User: The target is an IS200/IS605 family transposase from Bacteroidota.

Target sequence: MANTYTQILVQIVFAVRGRRAIISEEMRVPLEKYICGAISNKKSKPLAIYCNPDHCHILIGLHPSISISEMARDIKSNSSRWINENNWLNSRFSWQEGYGAFTYSRSQLNAVVKYILNQKEHHRRSTFREEYLELLKKFEVPFKREYLFDF

Starting minibinder: MEEIFRRIVRYLARFLRFMRRRARGNPRLERLLRRFARLLRRFLADYEANGRKEPSEEGEDLIMSLQEVMVEFIEELRALQ

Computed backbone of the complex, before any changes:
């Protein structure tokens, strides 16, 4: 049995359908707490999270037995259900299809945590489009070979 | 900005070729390949319509959907090994 499992540090980014800015400050903290609980239920560590009005940034220390796609699907499905079942909004809530996934080394951890926790100030000056494009620019492509696997 | 999207287009094209080689004979990988190809065609149409400068908002959503499929394909491929 290999006992050298290494957690993957992954930021998952996804938007509200239609880029609608409907996640209120009143809703934000309960939603973030709910998502952190879902991550922990999957044996993983929520390292940083911020739910902007129209999108979320989540940095996760992913347990080796849990895939990125499984985690993203679980977070999105459970949180949308939770939002709808708790009547936070007057209309049906859904996330936009797809997500961004960006992996990091341990040496990058503190910088990424700081970036995510400063989201409130950052968003007064930029939109989801600008932030997602900035993340893509830093990685130059959606996935670098060394972060996802050689192909 | 135009340079980063040109690099993304080249990368996606390379990934498509990779998927074609690796999906052969595996129904789950082939389904992911078909989805990727459909999304990529839509993205490239959007990109061309915008003069190959930067994608529309729909094009950005397609990049996110493409990222999702790429993650699923790699994870499925690794599970076979």
């Amino acid at each position: 049995m290999a006992n050298t499992y290494t957690q993957i540090l992954v930021q998952i980014v996804f938007a509200v359908r239609g880029r609608r800015a409907i996640i209120s400050e009143e809703m934000r903290v309960p939603l973030e707490k709910y998502i952190c609980g879902a991550i922990s239920n999957k044996k993983s560590k929520p390292l940083a999270i911020y739910c902007n009005p129209d999108h979320c940034h989540i940095l996760i220390g992913l347990h080796p037995s849990i895939s990125i796609s499984e985690m993203a699907r679980d977070i999105k499905s459970n949180s949308s259900r939770w939002i709808n079942e708790n009547n936070w909004l007057n209309s049906r809530f859904s996330w936009q299809e797809g997500y961004g996934a960006f992996t990091y080394s341990r040496s990058q951890l503190n910088a990424v945590v700081k970036y995510i926790l400063n989201q409130k100030e950052h968003h007064r000056r930029s939109t989801f489009r600008e932030e997602y494009l900035e993340l893509l620019k830093k990685f130059e492509v959606p996935f670098k070979r060394e972060y996802l696997f050689d192909f | 900005m135009e340079e980063i999207f040109r690099r993304i287009v080249r990368y996606l094209a390379r990934f498509l070729r990779f998927m074609r080689r690796r999906a052969r004979g595996n129904p789950r990988l082939e389904r992911l390949l078909r989805r990727f190809a459909r999304l990529l065609r839509r993205f490239l149409a959007d990109y061309e319509a915008n003069g190959r400068k930067e994608p529309s908002e729909e094009g950005e959503d397609l990049i996110m959907s493409l990222q999702e499929v790429m993650v699923e394909f790699i994870e499925e491929l690794r599970a076979l090994q």

All structures and binding outcomes here are computed by a model, not measured.

What does the binder mutation E60Q do? E60, in helix 3, forms salt bridges with the target's R19 and R129.

Reply: Predicted binding is essentially unchanged, so the starting design remains the incumbent. Q60 hydrogen-bonds to the target's R19 and rests against R129 and Y132, suggesting that a neutral polar side chain can stand in for the acid.

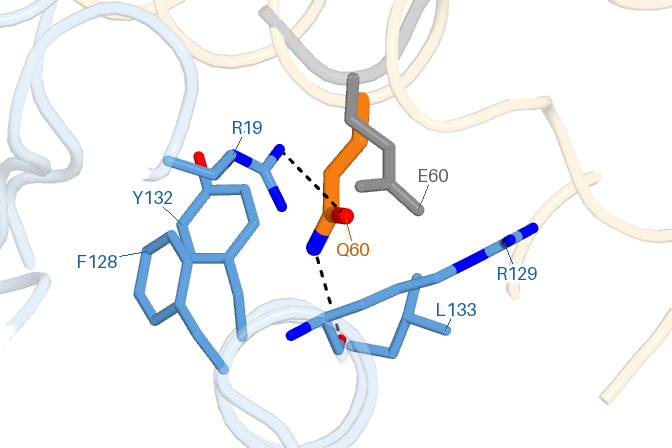
E60Q near the target's R19, R129 and Y132, with the old side chain gray, the new one orange and target residues blue. In every panel, a dashed line is a polar contact in that particular model; a bond that most other predictions lack is treated as absent in the text.

User: What about P55Q/R78Y? The backbone of P55, in a loop, hydrogen-bonds to the target's R129, while R78 in helix 3 has no lasting contact.

Reply: The calculation disfavors the pair. Q55 keeps the backbone bond, and Y78 only grazes the target's F149. Losing proline may loosen the loop, but the contacts don't show which mutation is responsible.

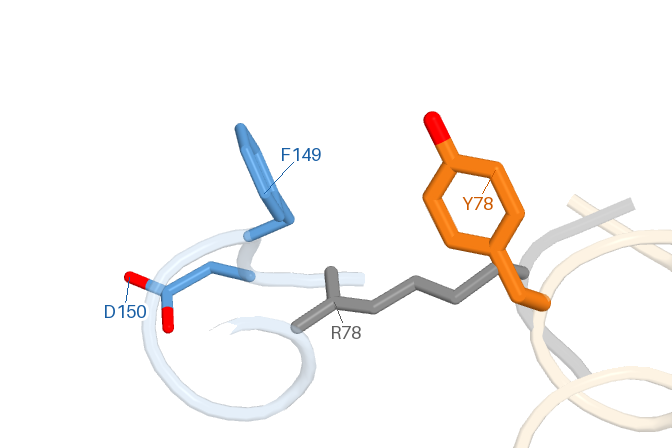
R78Y beside the target's F149 and D150.

User: E68 in helix 3 lies against the target's G98 and Y99 and hydrogen-bonds to the G98 backbone, close to the like-charged E97. How does E68R fare?

Reply: It is a predicted loss. R68 gains a salt bridge with the target's E97 but gives up the bond to G98, which may matter more than pairing the charges.

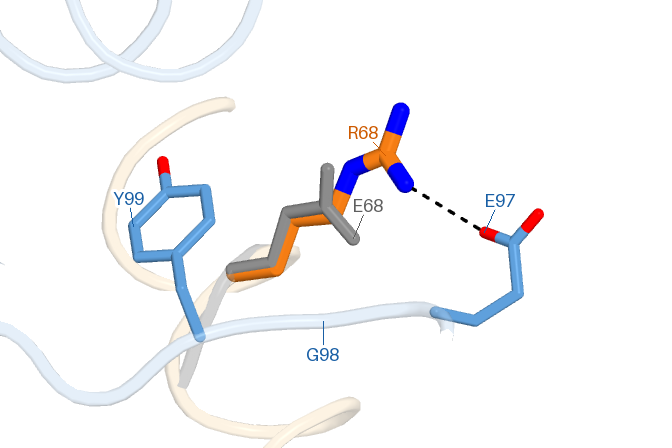
E68R with the target's E97, G98 and Y99.

User: And F15G, in helix 1, where the ring meets the target's F151?

Reply: The prediction hardly moves, and the incumbent stays. G15 scarcely reaches F151, while binder Y11 picks up the target's F143. This ring seems dispensable.

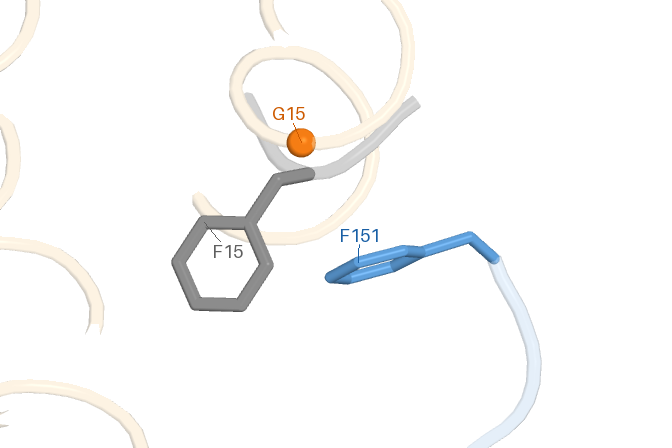
F15G next to the target's F151.

User: I74 in helix 3 leans on the target's F149. What happens with I74R?

Reply: It is predicted to impair binding. The binder shifts, R74 hydrogen-bonds to the target's N118, and salt bridges to the target's E97 and E140 disappear. A charged side chain probably suits the aromatic surface less well than isoleucine.

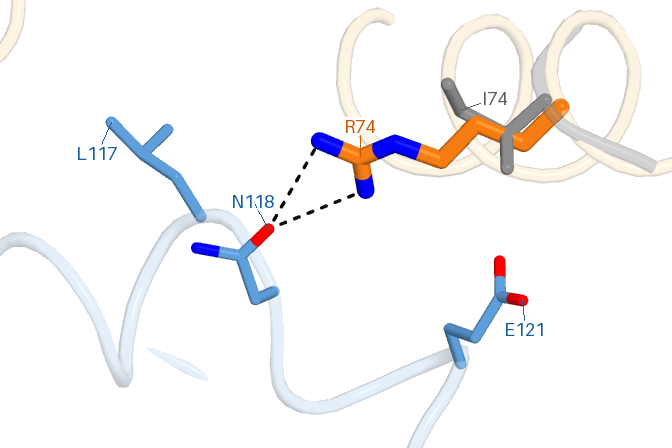
I74R with the target's L117, N118 and E121, the old binder laid onto the new pose.

User: The next step is E57I. E57, early in helix 3, touches the target's R19 and bonds to it through the backbone.

Reply: This is a predicted gain, and it becomes the incumbent. I57 lies against R19 without the hydrogen bond. Elsewhere, binder Y11 and L77 reach the target's F139 and F149, and binder E72 pairs with the target's R73, though binder R7 loses its salt bridge. Isoleucine may suit the nonpolar stem of the arginine, especially as binder E60 and D61 already serve its charge.

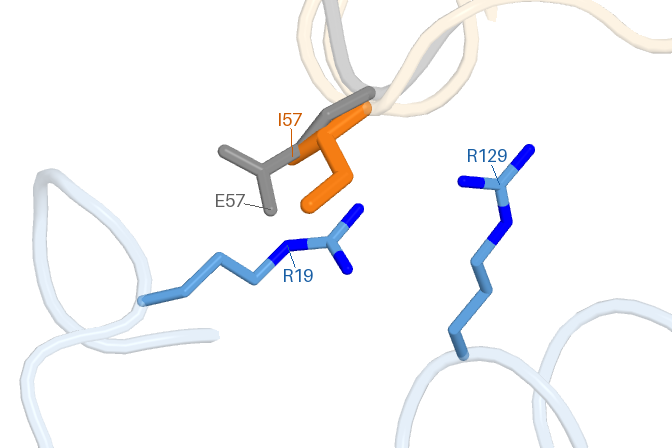
E57I near the target's R19 and R129.

User: What of Y11L/M64G? Y11 in helix 1 sits among the target's F139, E140, F143 and F151. M64 in helix 3 contacts the target's G98, Y99, F128 and Y132 and shares a backbone hydrogen bond with Y99.

Reply: The calculation strongly disfavors it and cannot place the binder reliably. Both mutations shrink side chains that meet aromatic clusters, and glycine can weaken a helix, so either could be responsible.

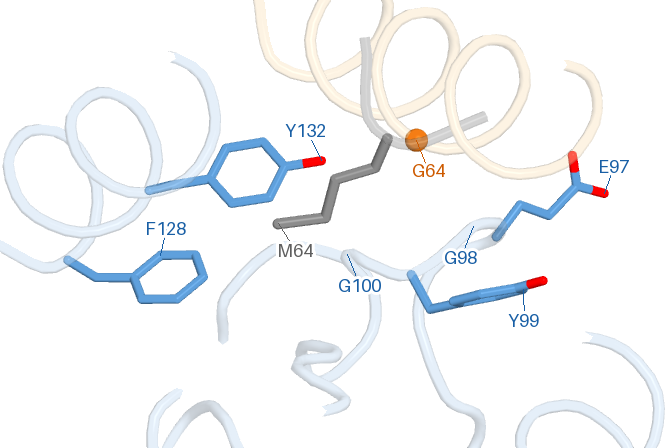
M64G among the target's G98, Y99, F128 and Y132.

User: How about Y11F/E68F, changing that same tyrosine and the glutamate bonded to the target's G98?

Reply: The predicted loss is large. F11 keeps most of its neighbors but trades the target's F151 for K144 and L148. F68 touches only the target's Y99, and backbone bonds to G98, Y99 and F151 are lost. Disrupting the G98 site is a plausible cause, though Y11F may contribute.

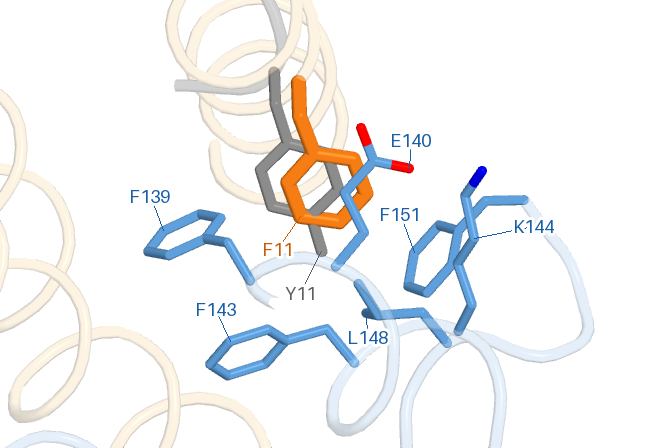
Y11F with the target's F139, F143, K144, L148 and F151.

User: In the incumbent, I74 touches the target's Y147 as well as F149. What does I74R do in this setting?

Reply: It is again disfavored. This time R74 stays against both rings, so the contacts explain little. Holding a charge against a nonpolar surface may be the cost.

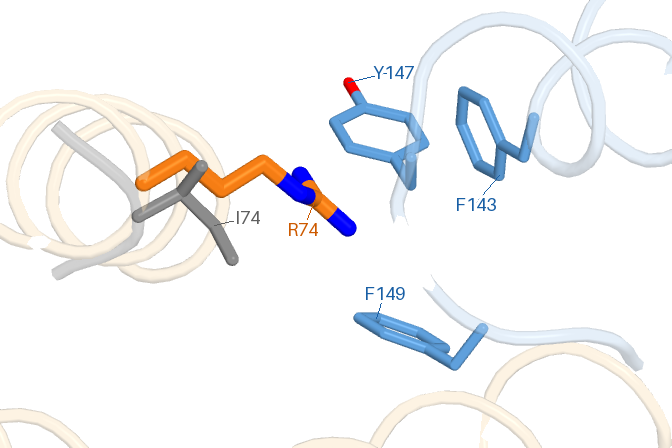
I74R beside the target's F143, Y147 and F149.

User: And M70L/E75H, both in helix 3? M70 meets the target's F139 and F143. E75 lies by the target's S67, with hydrogen bonds to the I68 and S69 backbone and the S69 and Y147 side chains.

Reply: Predicted binding falls sharply, and no dependable binding mode emerges. Histidine may be unable to reproduce the carboxylate's hydrogen bonds, or branched leucine may fit the rings poorly. This step can't separate the two.

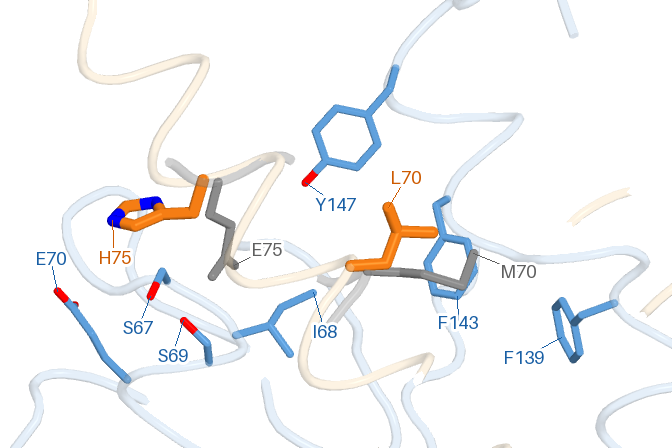
E75H and M70L with the target's S67, I68, S69, F139, F143 and Y147.

User: R22 in helix 1 just brushes the target's F149. What about R22V?

Reply: The calculation disfavors it. V22 makes no lasting contact, binder R14 loses its bond to the target's F151, and binder R78 leaves F149. The effect may be indirect, perhaps because valine is less suited to a helix.

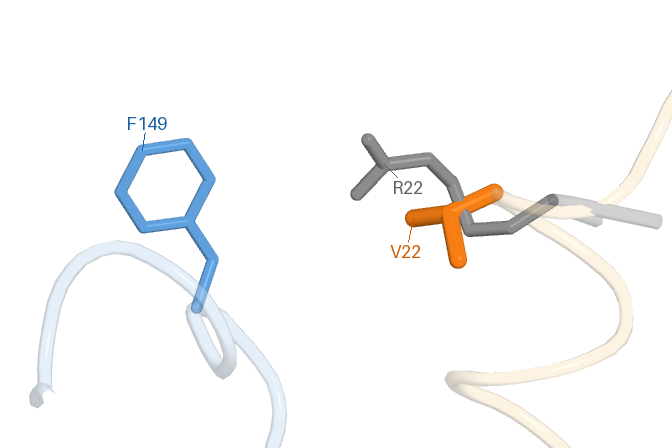
R22V near the target's F149.

User: R14 in helix 1 touches the target's F151 and bonds to its backbone, near the like-charged K144. How does R14K do?

Reply: It makes no real predicted difference and isn't kept. K14 loses the hydrogen bond and only skims F151, so that bond appears to contribute little.

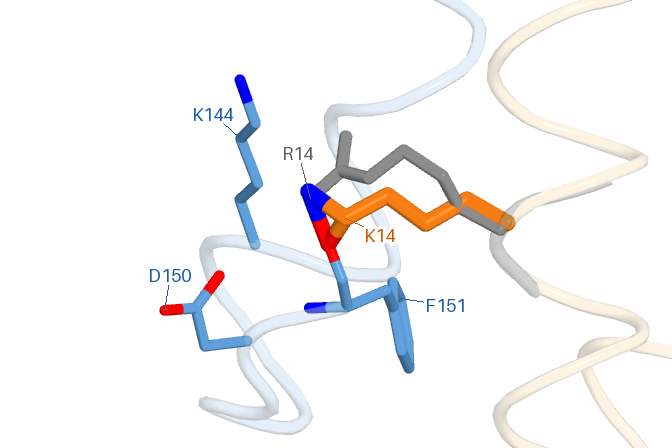
R14K with the target's K144, D150 and F151.

User: What about L16D/E75D? L16 in helix 1 has no regular partner on the target, and E75 bonds to the target's I68, S69 and Y147.

Reply: The pair is predicted to improve binding and joins E57I in the incumbent. D16 stays out of contact. D75 keeps its place by the target's S67 and its bonds to S69, but releases I68 and Y147, while binder R7 regains its salt bridge to the target's E140. The shorter acid may fit S69 more neatly, although an indirect effect of L16D can't be excluded.

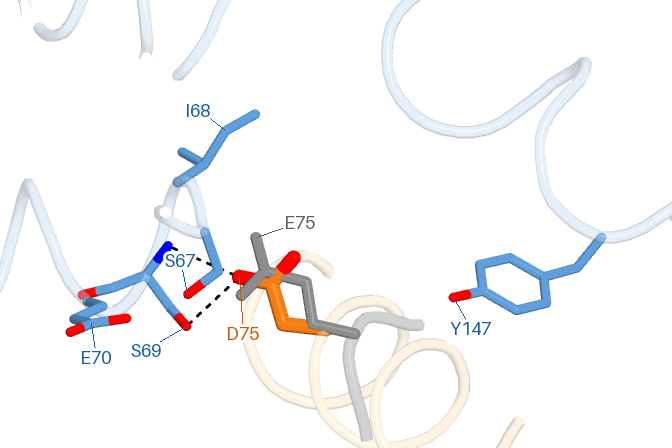
E75D beside the target's S67, I68, S69 and Y147.

User: E68 still bonds to the target's G98 backbone and sits near E97. What does E68N do?

Reply: It brings a large predicted loss. N68 hydrogen-bonds to the target's Y99 instead of G98, and contacts with the target's R129, E140 and F151 are lost elsewhere. Asparagine removes the like-charge clash but seems unable to replace glutamate at the backbone.

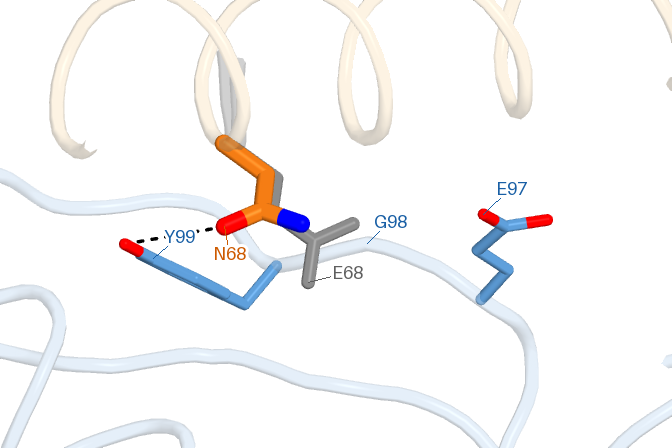
E68N with the target's E97, G98 and Y99.

User: And Q67P/E68M? Alongside that glutamate, binder Q67 hydrogen-bonds to the target's Y132 and touches F139.

Reply: This is strongly disfavored by the calculation. P67 still meets the target's F139 and M68 covers E97 through Y99, but the bonds to Y132 and G98 are gone. Proline probably also strains helix 3, so the loss can't be pinned on either mutation.

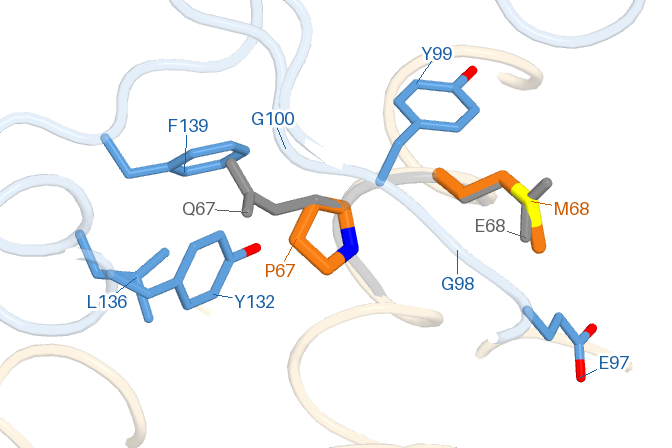
Q67P and E68M near the target's E97, G98, Y99, Y132 and F139.

User: How does E60K fare, at the acid paired with the target's R19 and R129?

Reply: It is predicted to impair binding severely, leaving the binder's placement uncertain. Since glutamine was tolerated, the likely problem is a positive charge facing these arginines, more than the missing salt bridges.

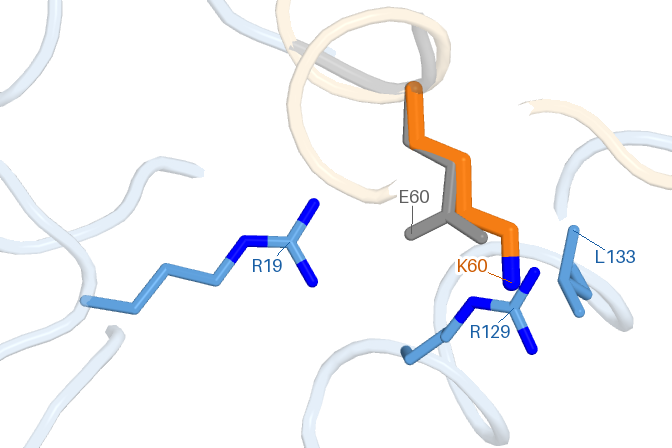
E60K with the target's R19, R129 and L133, the variant laid onto the earlier design's pose.

User: What does R14K do in the present incumbent, where R14 still touches the target's F151 and bonds to its backbone?

Reply: The prediction is again level, so R14 stays. K14 rests on F151 without the hydrogen bond, and either basic residue seems to serve.

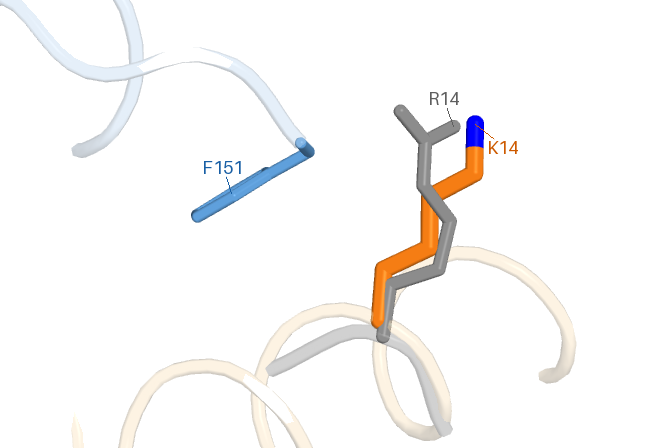
R14K against the target's F151.

User: What about F18M/E68W? F18 in helix 1 contacts the target's F149 and F151, and E68 holds the G98 backbone.

Reply: The result is a steep predicted loss. M18 swaps the target's F149 for Y147, and W68 spreads over E97 through Y99 without bonding to G98. That missing bond fits the other substitutions at 68, but F18M may share the blame.

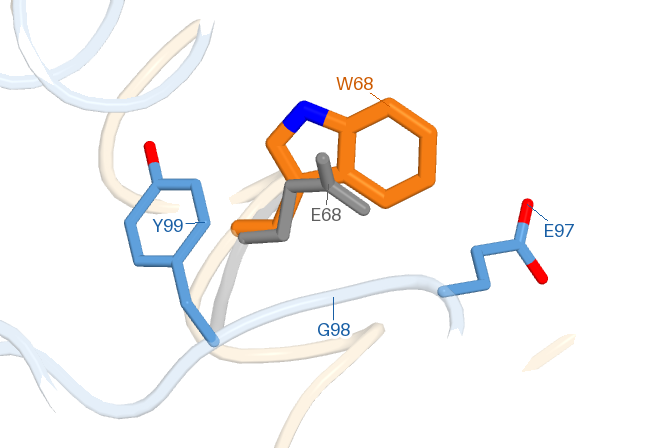
E68W with the target's E97, G98 and Y99.

User: And V71D/I74R? V71 in helix 3 nestles among the target's I68, S69, Y99 and F143, and I74 lies on Y147 and F149.

Reply: The calculation disfavors this heavily. The binder takes a different pose, with D71 bonding to the target's K120 backbone and R74 to L117 and N118. Charging this largely nonpolar face probably drives it from its site. I74R was disfavored alone, but V71D's own share is unknown.

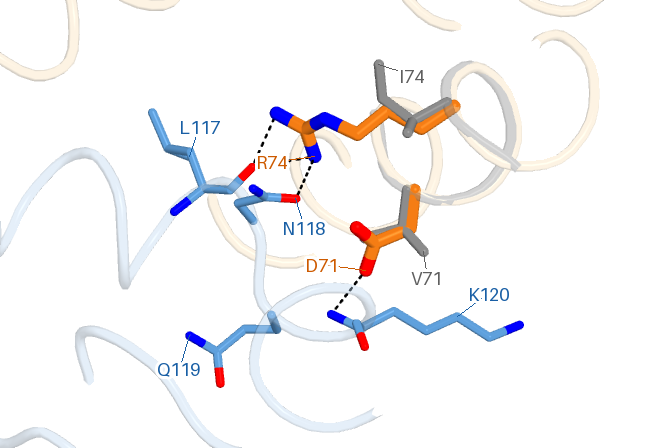
V71D and I74R with the target's L117, N118 and K120, the old binder laid onto the new pose.

User: Which design comes out best, and what does this target want?

Reply: The best carries L16D/E57I/E75D, a large predicted gain over the start, with a confidently modelled interface.

Its sequence is: MEEIFRRIVRYLARFDRFMRRRARGNPRLERLLRRFARLLRRFLADYEANGRKEPSIEGEDLIMSLQEVMVEFIDELRALQ

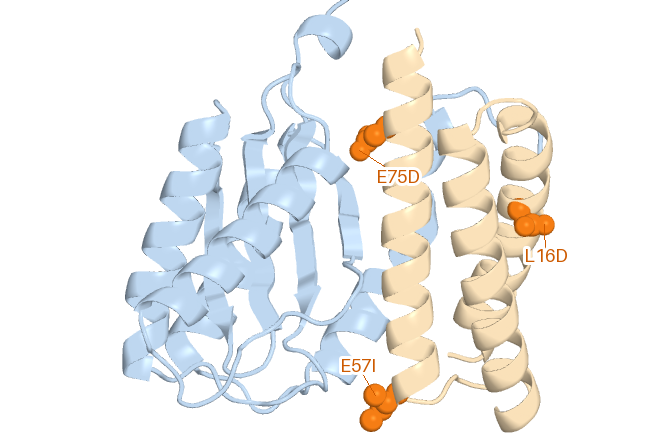
The final complex, with the target pale blue, the binder pale orange and side chains that differ from the start as orange spheres.

The predictions favor a binder whose helices 1 and 3 lay nonpolar side chains on the target's aromatic residues. Binder M64 meets the target's Y99, F128 and Y132, while binder Y11, M70, V71 and I74 cover the patch formed by F139, F143, Y147 and F149. Of these, only I74 was changed alone, so the case for the others is less direct.

Around that core, they favor glutamate at binder position 68, bonded to the target's G98 backbone despite the nearby E97. Facing the target's arginines, they favor isoleucine at 57 and an acid or neutral amide at 60. Aspartate at 75 suits the target's S69, though its gain came together with L16D. Position 14 accepts lysine, and 15 can lose its ring.

The predictions argue against positive charge at 60 or 74, valine at 22, and replacing E68. On weaker evidence from paired mutations, they also discourage glycine or proline in the middle of helix 3 and an acid at 71.